Q: An asparagine in a loop of the target, a bacterial DUF3368 domain-containing protein, sits where a minibinder's first helix and tail come together. How should I read the effects of swaps in this 78-residue binder?

Target: MTDKLTVVITDTSCFIILEKLQALHLLPQLFGNIITTPEIAAEYGNPLPDWVNIQTVTNTELQQQLAQQVDPGEASAIALAAEIDCDYLLTDDKDARKLAAKRGIAIKGSGGVLLLAKELGAIPLLKPYLEKMQQTNFRISSQLIEALLRDAGE

Starting binder: NKGEEVITEKKLKLFLKRVRKKAKLLPDNEEQGREYIEFLIRFMFPNASEEQFNYLLDLGMKAYREQVAKGEKFEVFV

Here is the predicted structure of the unmutated complex.
Amino acid sequence: MTDKLTVVITDTSCFIILEKLQALHLLPQLFGNIITTPEIAAEYGNPLPDWVNIQTVTNTELQQQLAQQVDPGEASAIALAAEIDCDYLLTDDKDARKLAAKRGIAIKGSGGVLLLAKELGAIPLLKPYLEKMQQTNFRISSQLIEALLRDAGE
Amino acid sequence: NKGEEVITEKKLKLFLKRVRKKAKLLPDNEEQGREYIEFLIRFMFPNASEEQFNYLLDLGMKAYREQVAKGEKFEVFV
């Protein structure tokens, strides 16, 4: 069971990336409460695992304002992160990461999730996941690969 | 018609940017891409007439297919 019930809000990009890496199951091993929004659930297009909690944004004015800057799903995730206590917004979308950071919301991408999984022992090695990512439609820069492996002691 | 949408250059550019981003994330499921584009039109242009909807859909699908053809990858972060 996860310690201290870490709360994360996850957007479409992280769900899709982790699913393609066969790593989606790591989320409940790392975090105590995995939350998303109805907008992201609809955008994802596949059934979400039972352990994902769906929560509706209440501050719809903020959500509408954010949707002028980022995609609708991303706007819902950031709006939710602004109105609940969460430890991280999980996103790989560059615009969403920038907007969330500007608003003081802590963020983590799929690379960070994999590194955390290695650090907490949920996976024995980070490197095979990074190699698998290179064989998908996803890209991680060589500079980031080097930094992640260094941090993982690989 | 009071339900007719104003399609500004700024909104059109944003629409196509979002379509292209989705194409990079999900390049291998065109039907899901189409569903997203339809949703996005209804969200961004809620007053679009049928003619405007079809115009935006055709334009969005063209942008989606062009982006997929480029073979560009979606960038991952920490």

A: Every structure and binding effect here is computed, and none is measured. Each mutant is built from the current lead and compared with it. Swapped residues always belong to the binder, and their contact partners to the target.

Q: Leu26, in the loop after the first helix, rests against target Ile16. What does Leu26 to Gln do?

A: It is predicted to improve binding, and this mutant becomes the current lead. Gln26 still touches Ile16 and adds a hydrogen bond to the backbone of target Tyr44. A longer, more flexible side chain may suit this spot better than leucine.

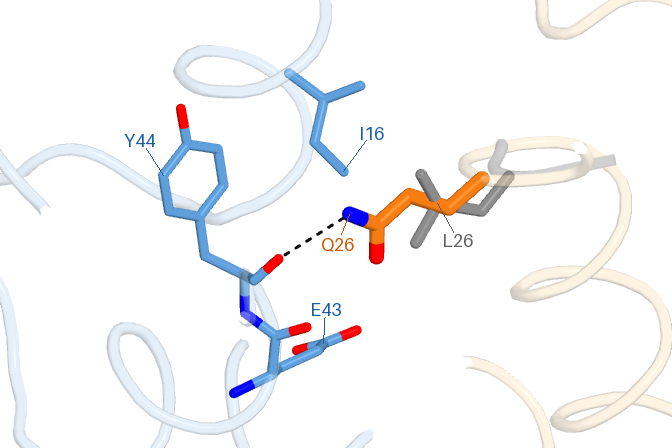
Leu26 to Gln beside target Ile16, Glu43 and Tyr44, with the old side chain gray, the new one orange and target residues blue. The close-ups each come from a single predicted structure, whose polar contacts are dashed; only those that persist from model to model count as bonds in the text.

Q: In the tail, Phe77 lies against target Asp92, Lys94 and Arg97. What about Phe77 to Gly?

A: Predicted binding is stronger, so the swap is kept. The backbone bonds to target Asp92, Ser110 and Gly111 survive, and binder Val76 now reaches target Ile17 and Ser110. Removing a bulky ring from charged surroundings probably lets the tail settle better.

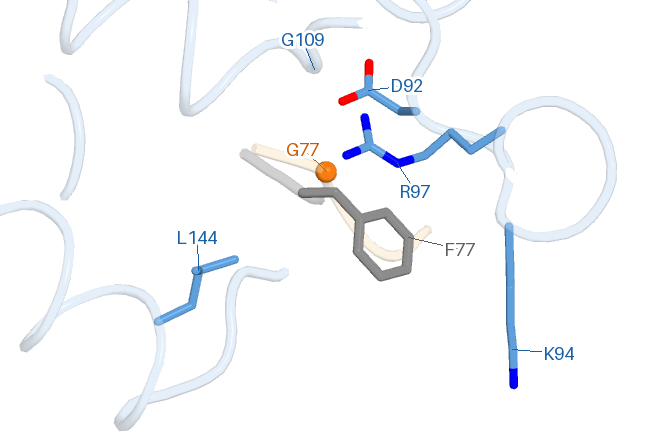
Phe77 to Gly near target Asp92, Lys94 and Arg97.

Q: Phe74 touches target Ser13 and Phe138. How does Phe74 to Tyr fare?

A: Predicted binding is about the same, and Phe74 stays. Tyrosine keeps those contacts and the backbone pairing with target Asn137 and Arg139, so its hydroxyl seems to add little.

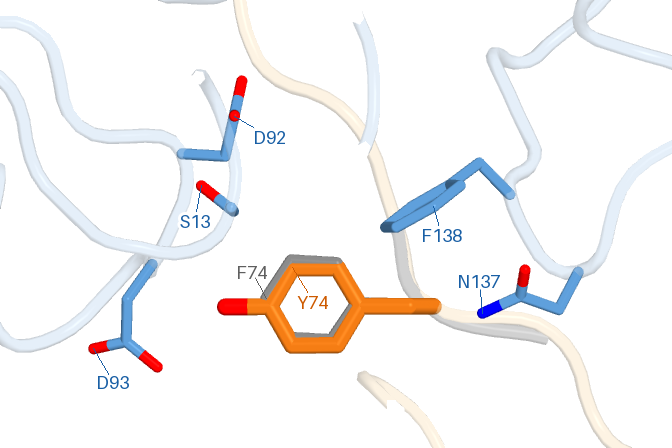
Phe74 to Tyr near target Ser13, Asn137 and Phe138.

Q: Arg18, in the first helix, hydrogen-bonds to the backbone of target Ala67 and Val70 and leans on Asp71 and Pro72. What happens with Arg18 to Phe?

A: This mutant is predicted to bind worse and is set aside. The ring lies against Val70 and Asp71 but cannot make those hydrogen bonds, a loss that apparently goes uncompensated in this design.

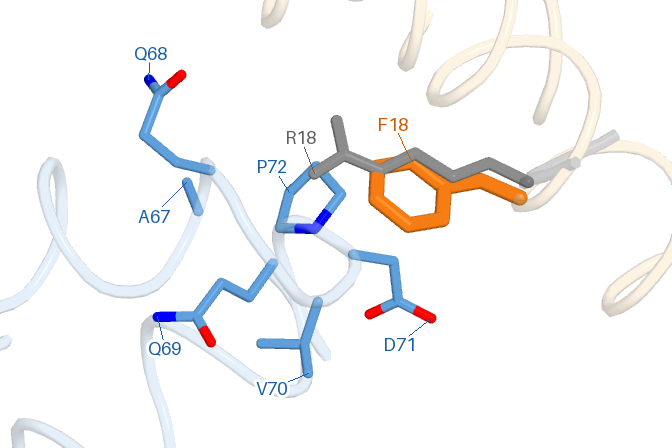
Arg18 to Phe alongside target Ala67 through Pro72.

Q: Phe39, in the second helix, contacts target Pro72. And Phe39 to Val?

A: Computed binding hardly changes, so the current lead stands. Valine has no lasting target contact, and binder Arg18 also leaves Pro72. A salt bridge gained between binder Lys22 and target Glu43 may offset those losses.

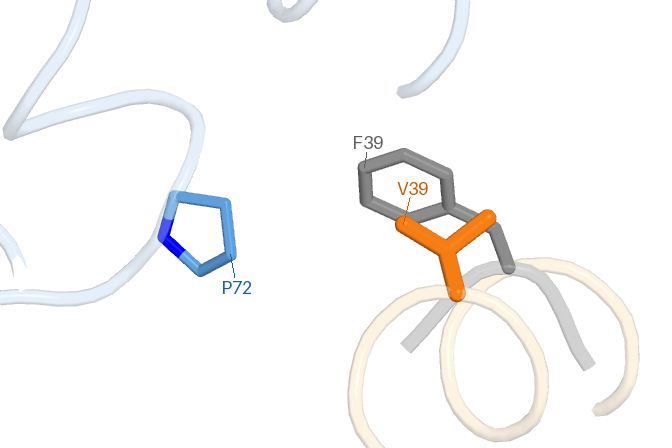
Phe39 to Val near target Pro72.

Q: Suppose Arg18 to Phe and Phe74 to Tyr come with Gln26 to Glu. The old residues meet the target around Val70, Phe138 and Tyr44, respectively.

A: The combination is computed to be unfavorable and is dropped. Positions 18 and 26 lose their hydrogen bonds to the target backbone, plausibly because neither new side chain can donate one. Binder Asp28 also loses its salt bridge to target Lys20. Arg18 to Phe was unfavorable alone, but the glutamate's share is unclear.

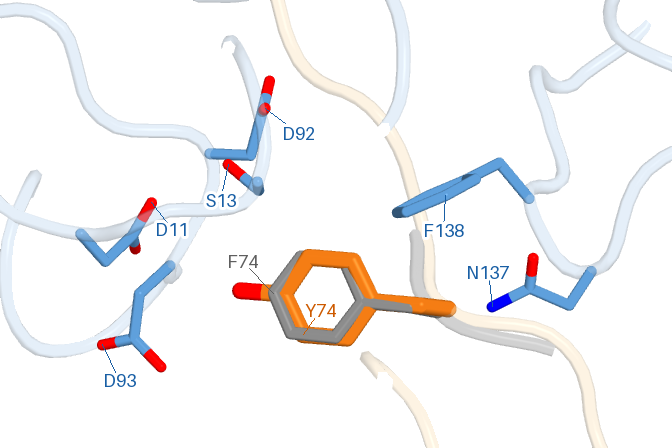
Phe74 to Tyr near target Asp11, Ser13 and Phe138.

Q: Asp28 pairs with target Lys20, Lys73 bonds to the backbone of target Gln134 and Thr136, and Glu75 pairs with target Arg139. What of Asp28 to Lys, Lys73 to Leu and Glu75 to Trp?

A: Predicted binding is far weaker, and none is kept. Both salt bridges and the Lys73 hydrogen bonds disappear, although Leu73 and Trp75 still touch Arg139. Nonpolar contact seems a poor substitute for these polar links, though no single swap can be blamed.

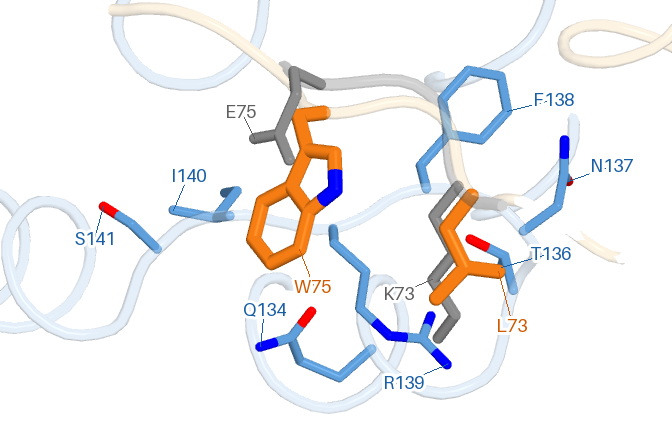
Lys73 to Leu and Glu75 to Trp near target Gln134, Thr136, Asn137 and Arg139.

Q: Pro27 sits in a loop against target Asn137. What does Pro27 to Tyr bring?

A: It is predicted to impair binding, so proline stays. Tyrosine reaches target Lys20, Thr136 and Phe138 and bonds to the Asn137 backbone. However, binder Leu25 and Gln32 lose their hydrogen bonds to target Asn137 and Tyr44, respectively. Proline's rigidity may hold its neighbors in place.

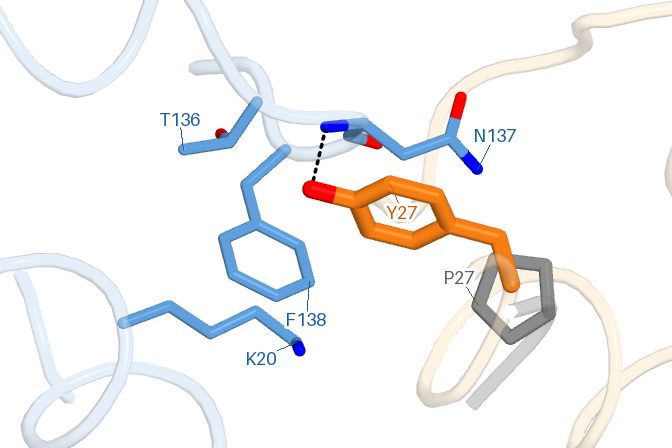
Pro27 to Tyr among target Lys20, Thr136, Asn137 and Phe138.

Q: Consider Asp28 to Ser, Gln32 to Glu and Phe74 to Met. Asp28 pairs with target Lys20, Gln32 in the second helix bonds to the Tyr44 backbone, and Phe74 meets Ser13 and Phe138.

A: That mutant is predicted to bind far worse and is discarded. The salt bridge goes, Glu32 only grazes the target, and Met74 keeps Phe138 and its backbone pairing but loses Ser13. The losses probably add up, in unknown proportions.

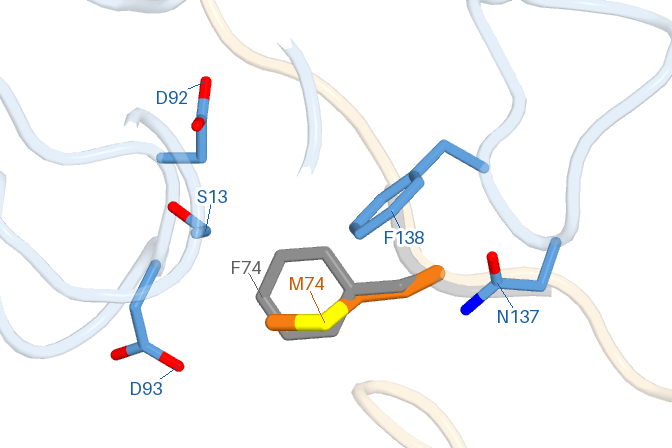
Phe74 to Met near target Ser13, Asn137 and Phe138.

Q: What about Arg18 to Phe, Lys24 to Leu and Phe43 to Tyr, all in the helices? Arg18 bonds to target Ala67 and Val70, the Lys24 backbone bonds to Asn137, and Phe43 covers Ala67 and Pro72.

A: Together they are predicted to improve binding, and all three enter the current lead. Phe18 rests on Val70 and Asp71, Leu24 and Tyr43 keep their predecessors' contacts, and binder Phe74 regains target Asp92. Since Phe18 alone was unfavorable, one or both companions presumably compensate, but the contacts do not explain how.

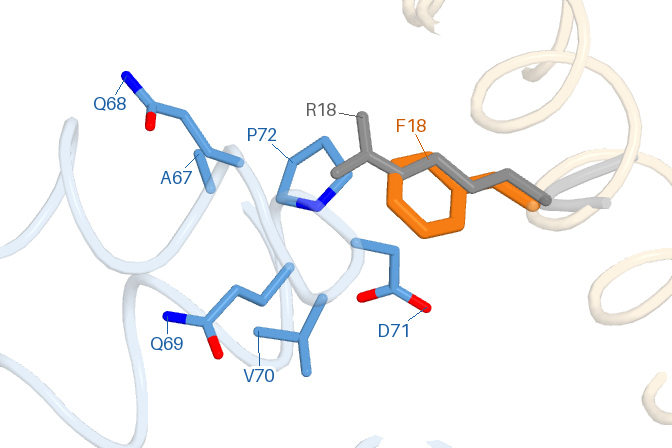
Arg18 to Phe near target Ala67, Val70, Asp71 and Pro72.

Q: Val76, in the tail, nestles among target Ile17, Ser110, Met133, Phe138, Arg139 and Ile140. How does Val76 to Thr compare?

A: Predicted binding is weaker, and valine remains. Threonine adds a hydrogen bond to the Arg139 backbone, but its packing shrinks to Ile17 and Phe138. This largely nonpolar pocket likely prefers a methyl group to a hydroxyl.

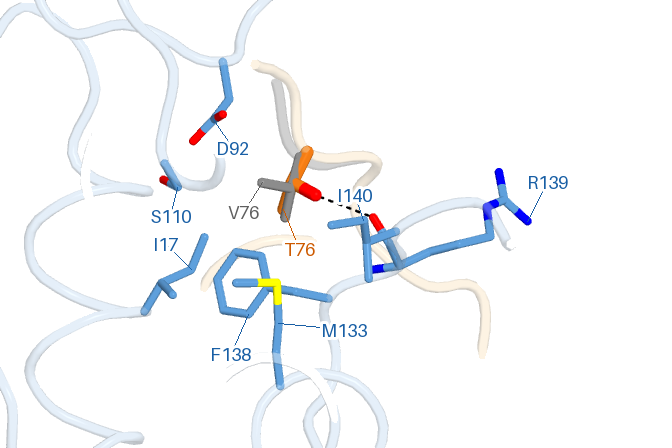
Val76 to Thr among target Ile17, Met133, Phe138 and Ile140.

Q: Glu72, in the loop leading into the tail, has no persistent target contact. And Glu72 to Asp?

A: Predicted binding is essentially unchanged, and Glu72 stays. Aspartate keeps the charge and likewise finds no regular partner, which probably explains the tie.

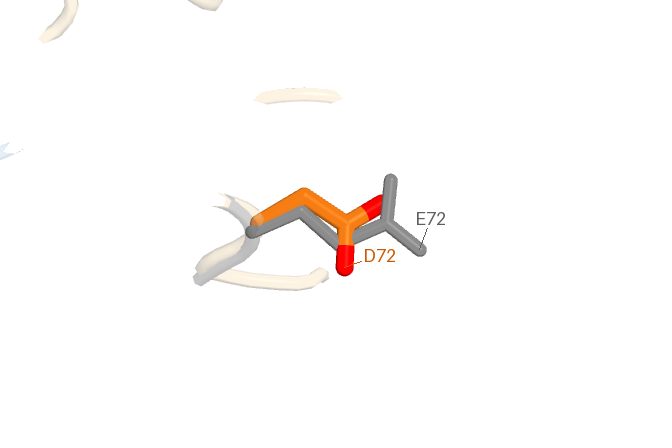
Glu72 to Asp, with no target residue close enough to be drawn.

Q: Phe18 touches target Val70 and Asp71, Tyr36 in the second helix touches Glu43, and Gly77 makes backbone bonds. What follows from Phe18 to Tyr, Tyr36 to Val and Gly77 to Glu?

A: The set is computed to be strongly unfavorable and is left behind. Tyr18 gains hydrogen bonds to the target backbone, Val36 still meets Glu43, and Glu77 lies against target Asp92, Lys94 and Arg97. Meanwhile, binder Leu25, Asp28 and Phe39 lose target Ile16, Lys20 and Pro72, respectively. A side chain at 77 may shift the fit, though this mutant cannot isolate that.

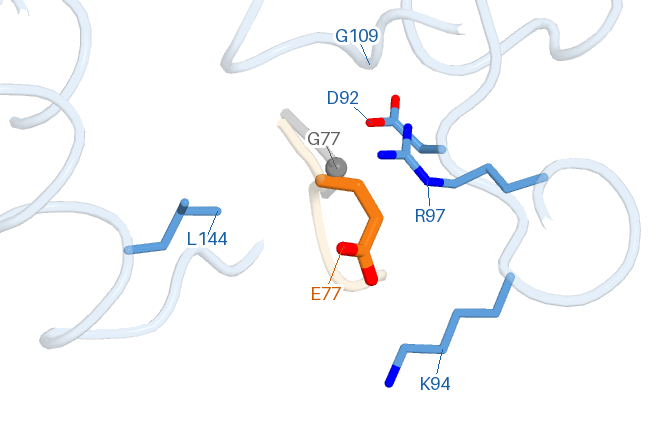
Gly77 to Glu near target Asp92, Lys94 and Arg97.

Q: In the first helix, Lys21 pairs with target Asp71 and Glu74, and Leu25 contacts Ser13, Ile16 and Phe138. Terminal Val78 touches Leu144. What about Lys21 to Met, Leu25 to Asn and Val78 to Pro?

A: They are predicted to impair binding greatly, so the current lead holds. Met21 forms no salt bridges, Asn25 loses Ile16 and Phe138, and Pro78 keeps Leu144 but gives up a backbone bond to target Arg97. Lost charge pairing and lost nonpolar contact could both contribute.

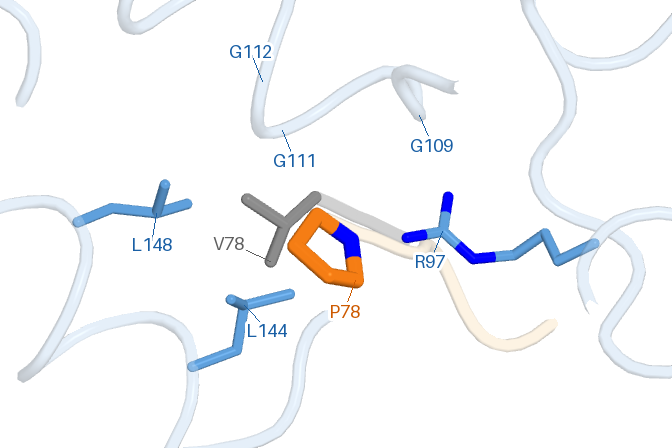
Val78 to Pro near target Arg97, Gly109 and Leu144.

Q: And Leu25 to Glu alone, at that patch of target Ser13, Ile16 and Phe138?

A: Predicted binding is far weaker, and leucine stays. Glutamate retains the backbone bond to target Asn137 but loses the packing and approaches target Asp11 and Glu43. Repulsion between like charges probably compounds the loss of a hydrophobic anchor.

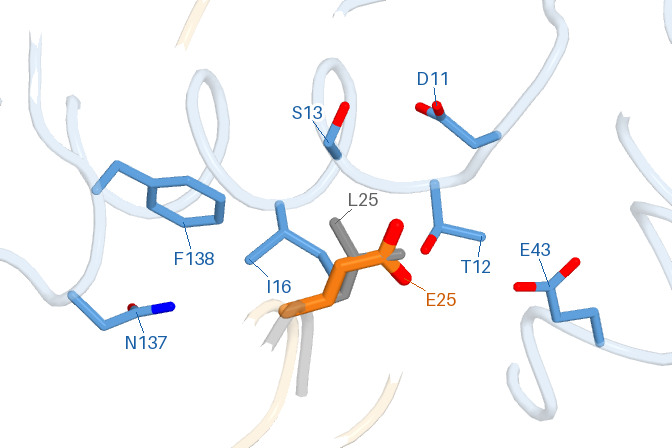
Leu25 to Glu among target Asp11, Ile16, Glu43 and Phe138.

Q: Phe18 lies on target Val70 and Asp71, Tyr43 on Ala67 and Pro72, and Gly77 bonds to Asp92, Ser110 and Gly111. What do Phe18 to Arg, Tyr43 to Phe and Gly77 to Phe do?

A: These reversions are predicted to bind far worse and are not adopted. Arg18 recovers its hydrogen bonds, Phe43 keeps the same partners, and Phe77 again meets target Asp92, Lys94 and Arg97. Binder Val76 loses target Ile17 and Ser110, which fits the idea that bulk at 77 unseats the tail, although the other swaps may contribute.

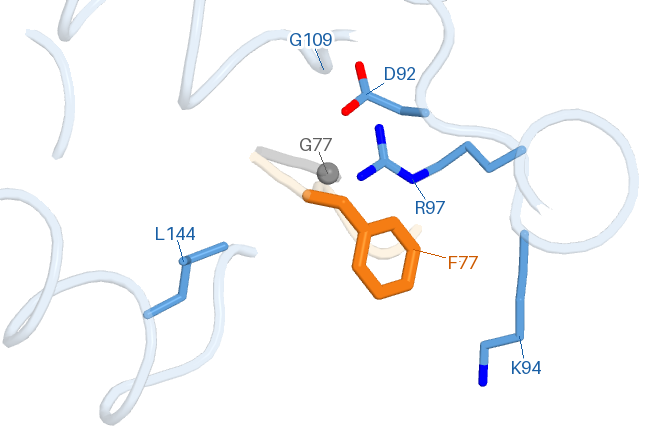
Gly77 to Phe near target Asp92, Lys94 and Arg97.

Q: Gln26 touches target Ile16 and bonds to the Tyr44 backbone. What happens with Gln26 to Lys?

A: Computed binding stays level, and glutamine is retained. Lysine makes both contacts, presumably because it too is flexible and can donate a hydrogen bond.

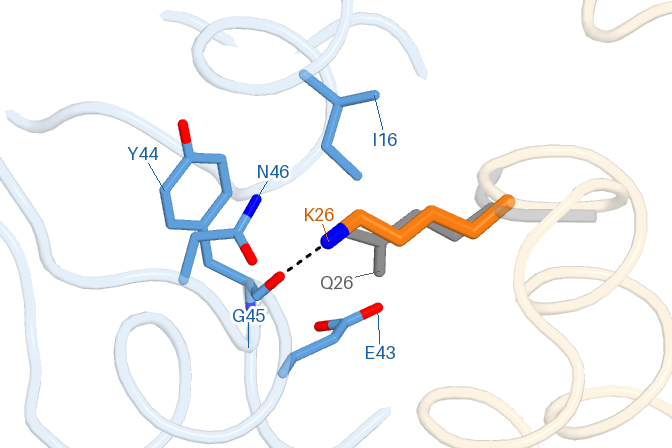
Gln26 to Lys near target Ile16, Tyr44 and Gly45.

Q: Starting from those same contacts, what about Gln26 to Met?

A: It is predicted to bind about equally well, leaving the current lead in place. Methionine touches Ile16 without bonding to Tyr44, which suggests that shape and flexibility matter more here than that hydrogen bond.

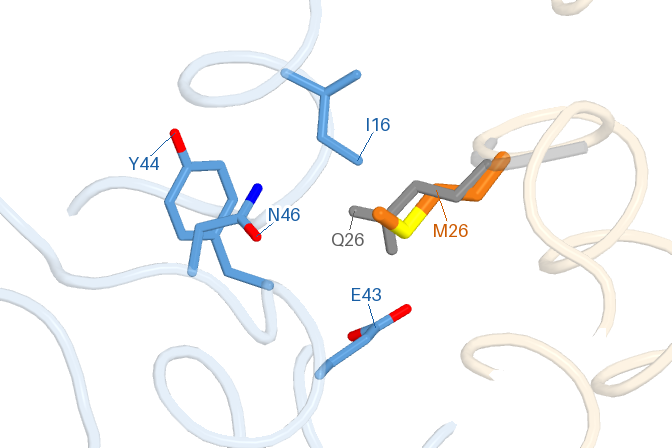
Gln26 to Met near target Ile16, Glu43 and Tyr44.

Q: Which design comes out best overall?

A: The one carrying Leu26 to Gln, Phe77 to Gly, Arg18 to Phe, Lys24 to Leu and Phe43 to Tyr. It is predicted to bind far better than the start, with a confidently modelled interface.

Final binder: NKGEEVITEKKLKLFLKFVRKKALLQPDNEEQGREYIEFLIRYMFPNASEEQFNYLLDLGMKAYREQVAKGEKFEVGV

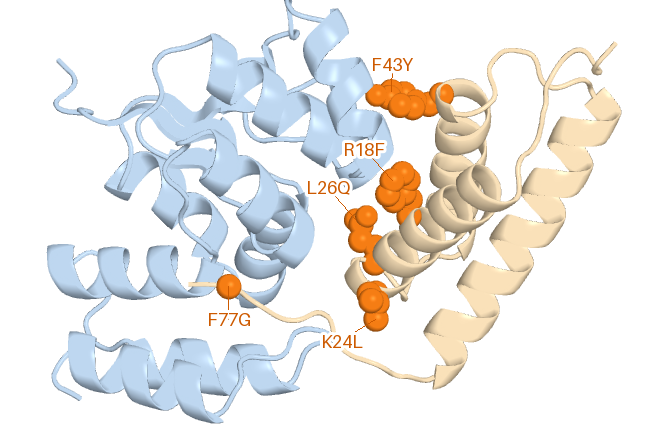
The final complex, with the target pale blue, the binder pale orange and side chains that differ from the start as orange spheres.

Q: So what does this target want from a binder?

A: The predictions favor nonpolar anchors at binder positions 25 and 76, with leucine against target Ile16 and Phe138, and valine against target Ile17, Met133 and Phe138. They favor a tail that bonds through its backbone, with an aromatic ring at 74 and glycine at 77. The loop does best with proline at 27 and a long, flexible residue at 26. Binder Phe18 is favored only in company with Leu24 and Tyr43.

Binder Lys21, Asp28, Gln32, Lys73 and Glu75 supply polar links that look worth keeping, though that evidence comes from combined swaps. Positions 39 and 72 tolerate the swaps tried. The predictions argue against negative charge at 25, a polar group at 76, and a bulky ring at 27 or 77, even where it adds contacts.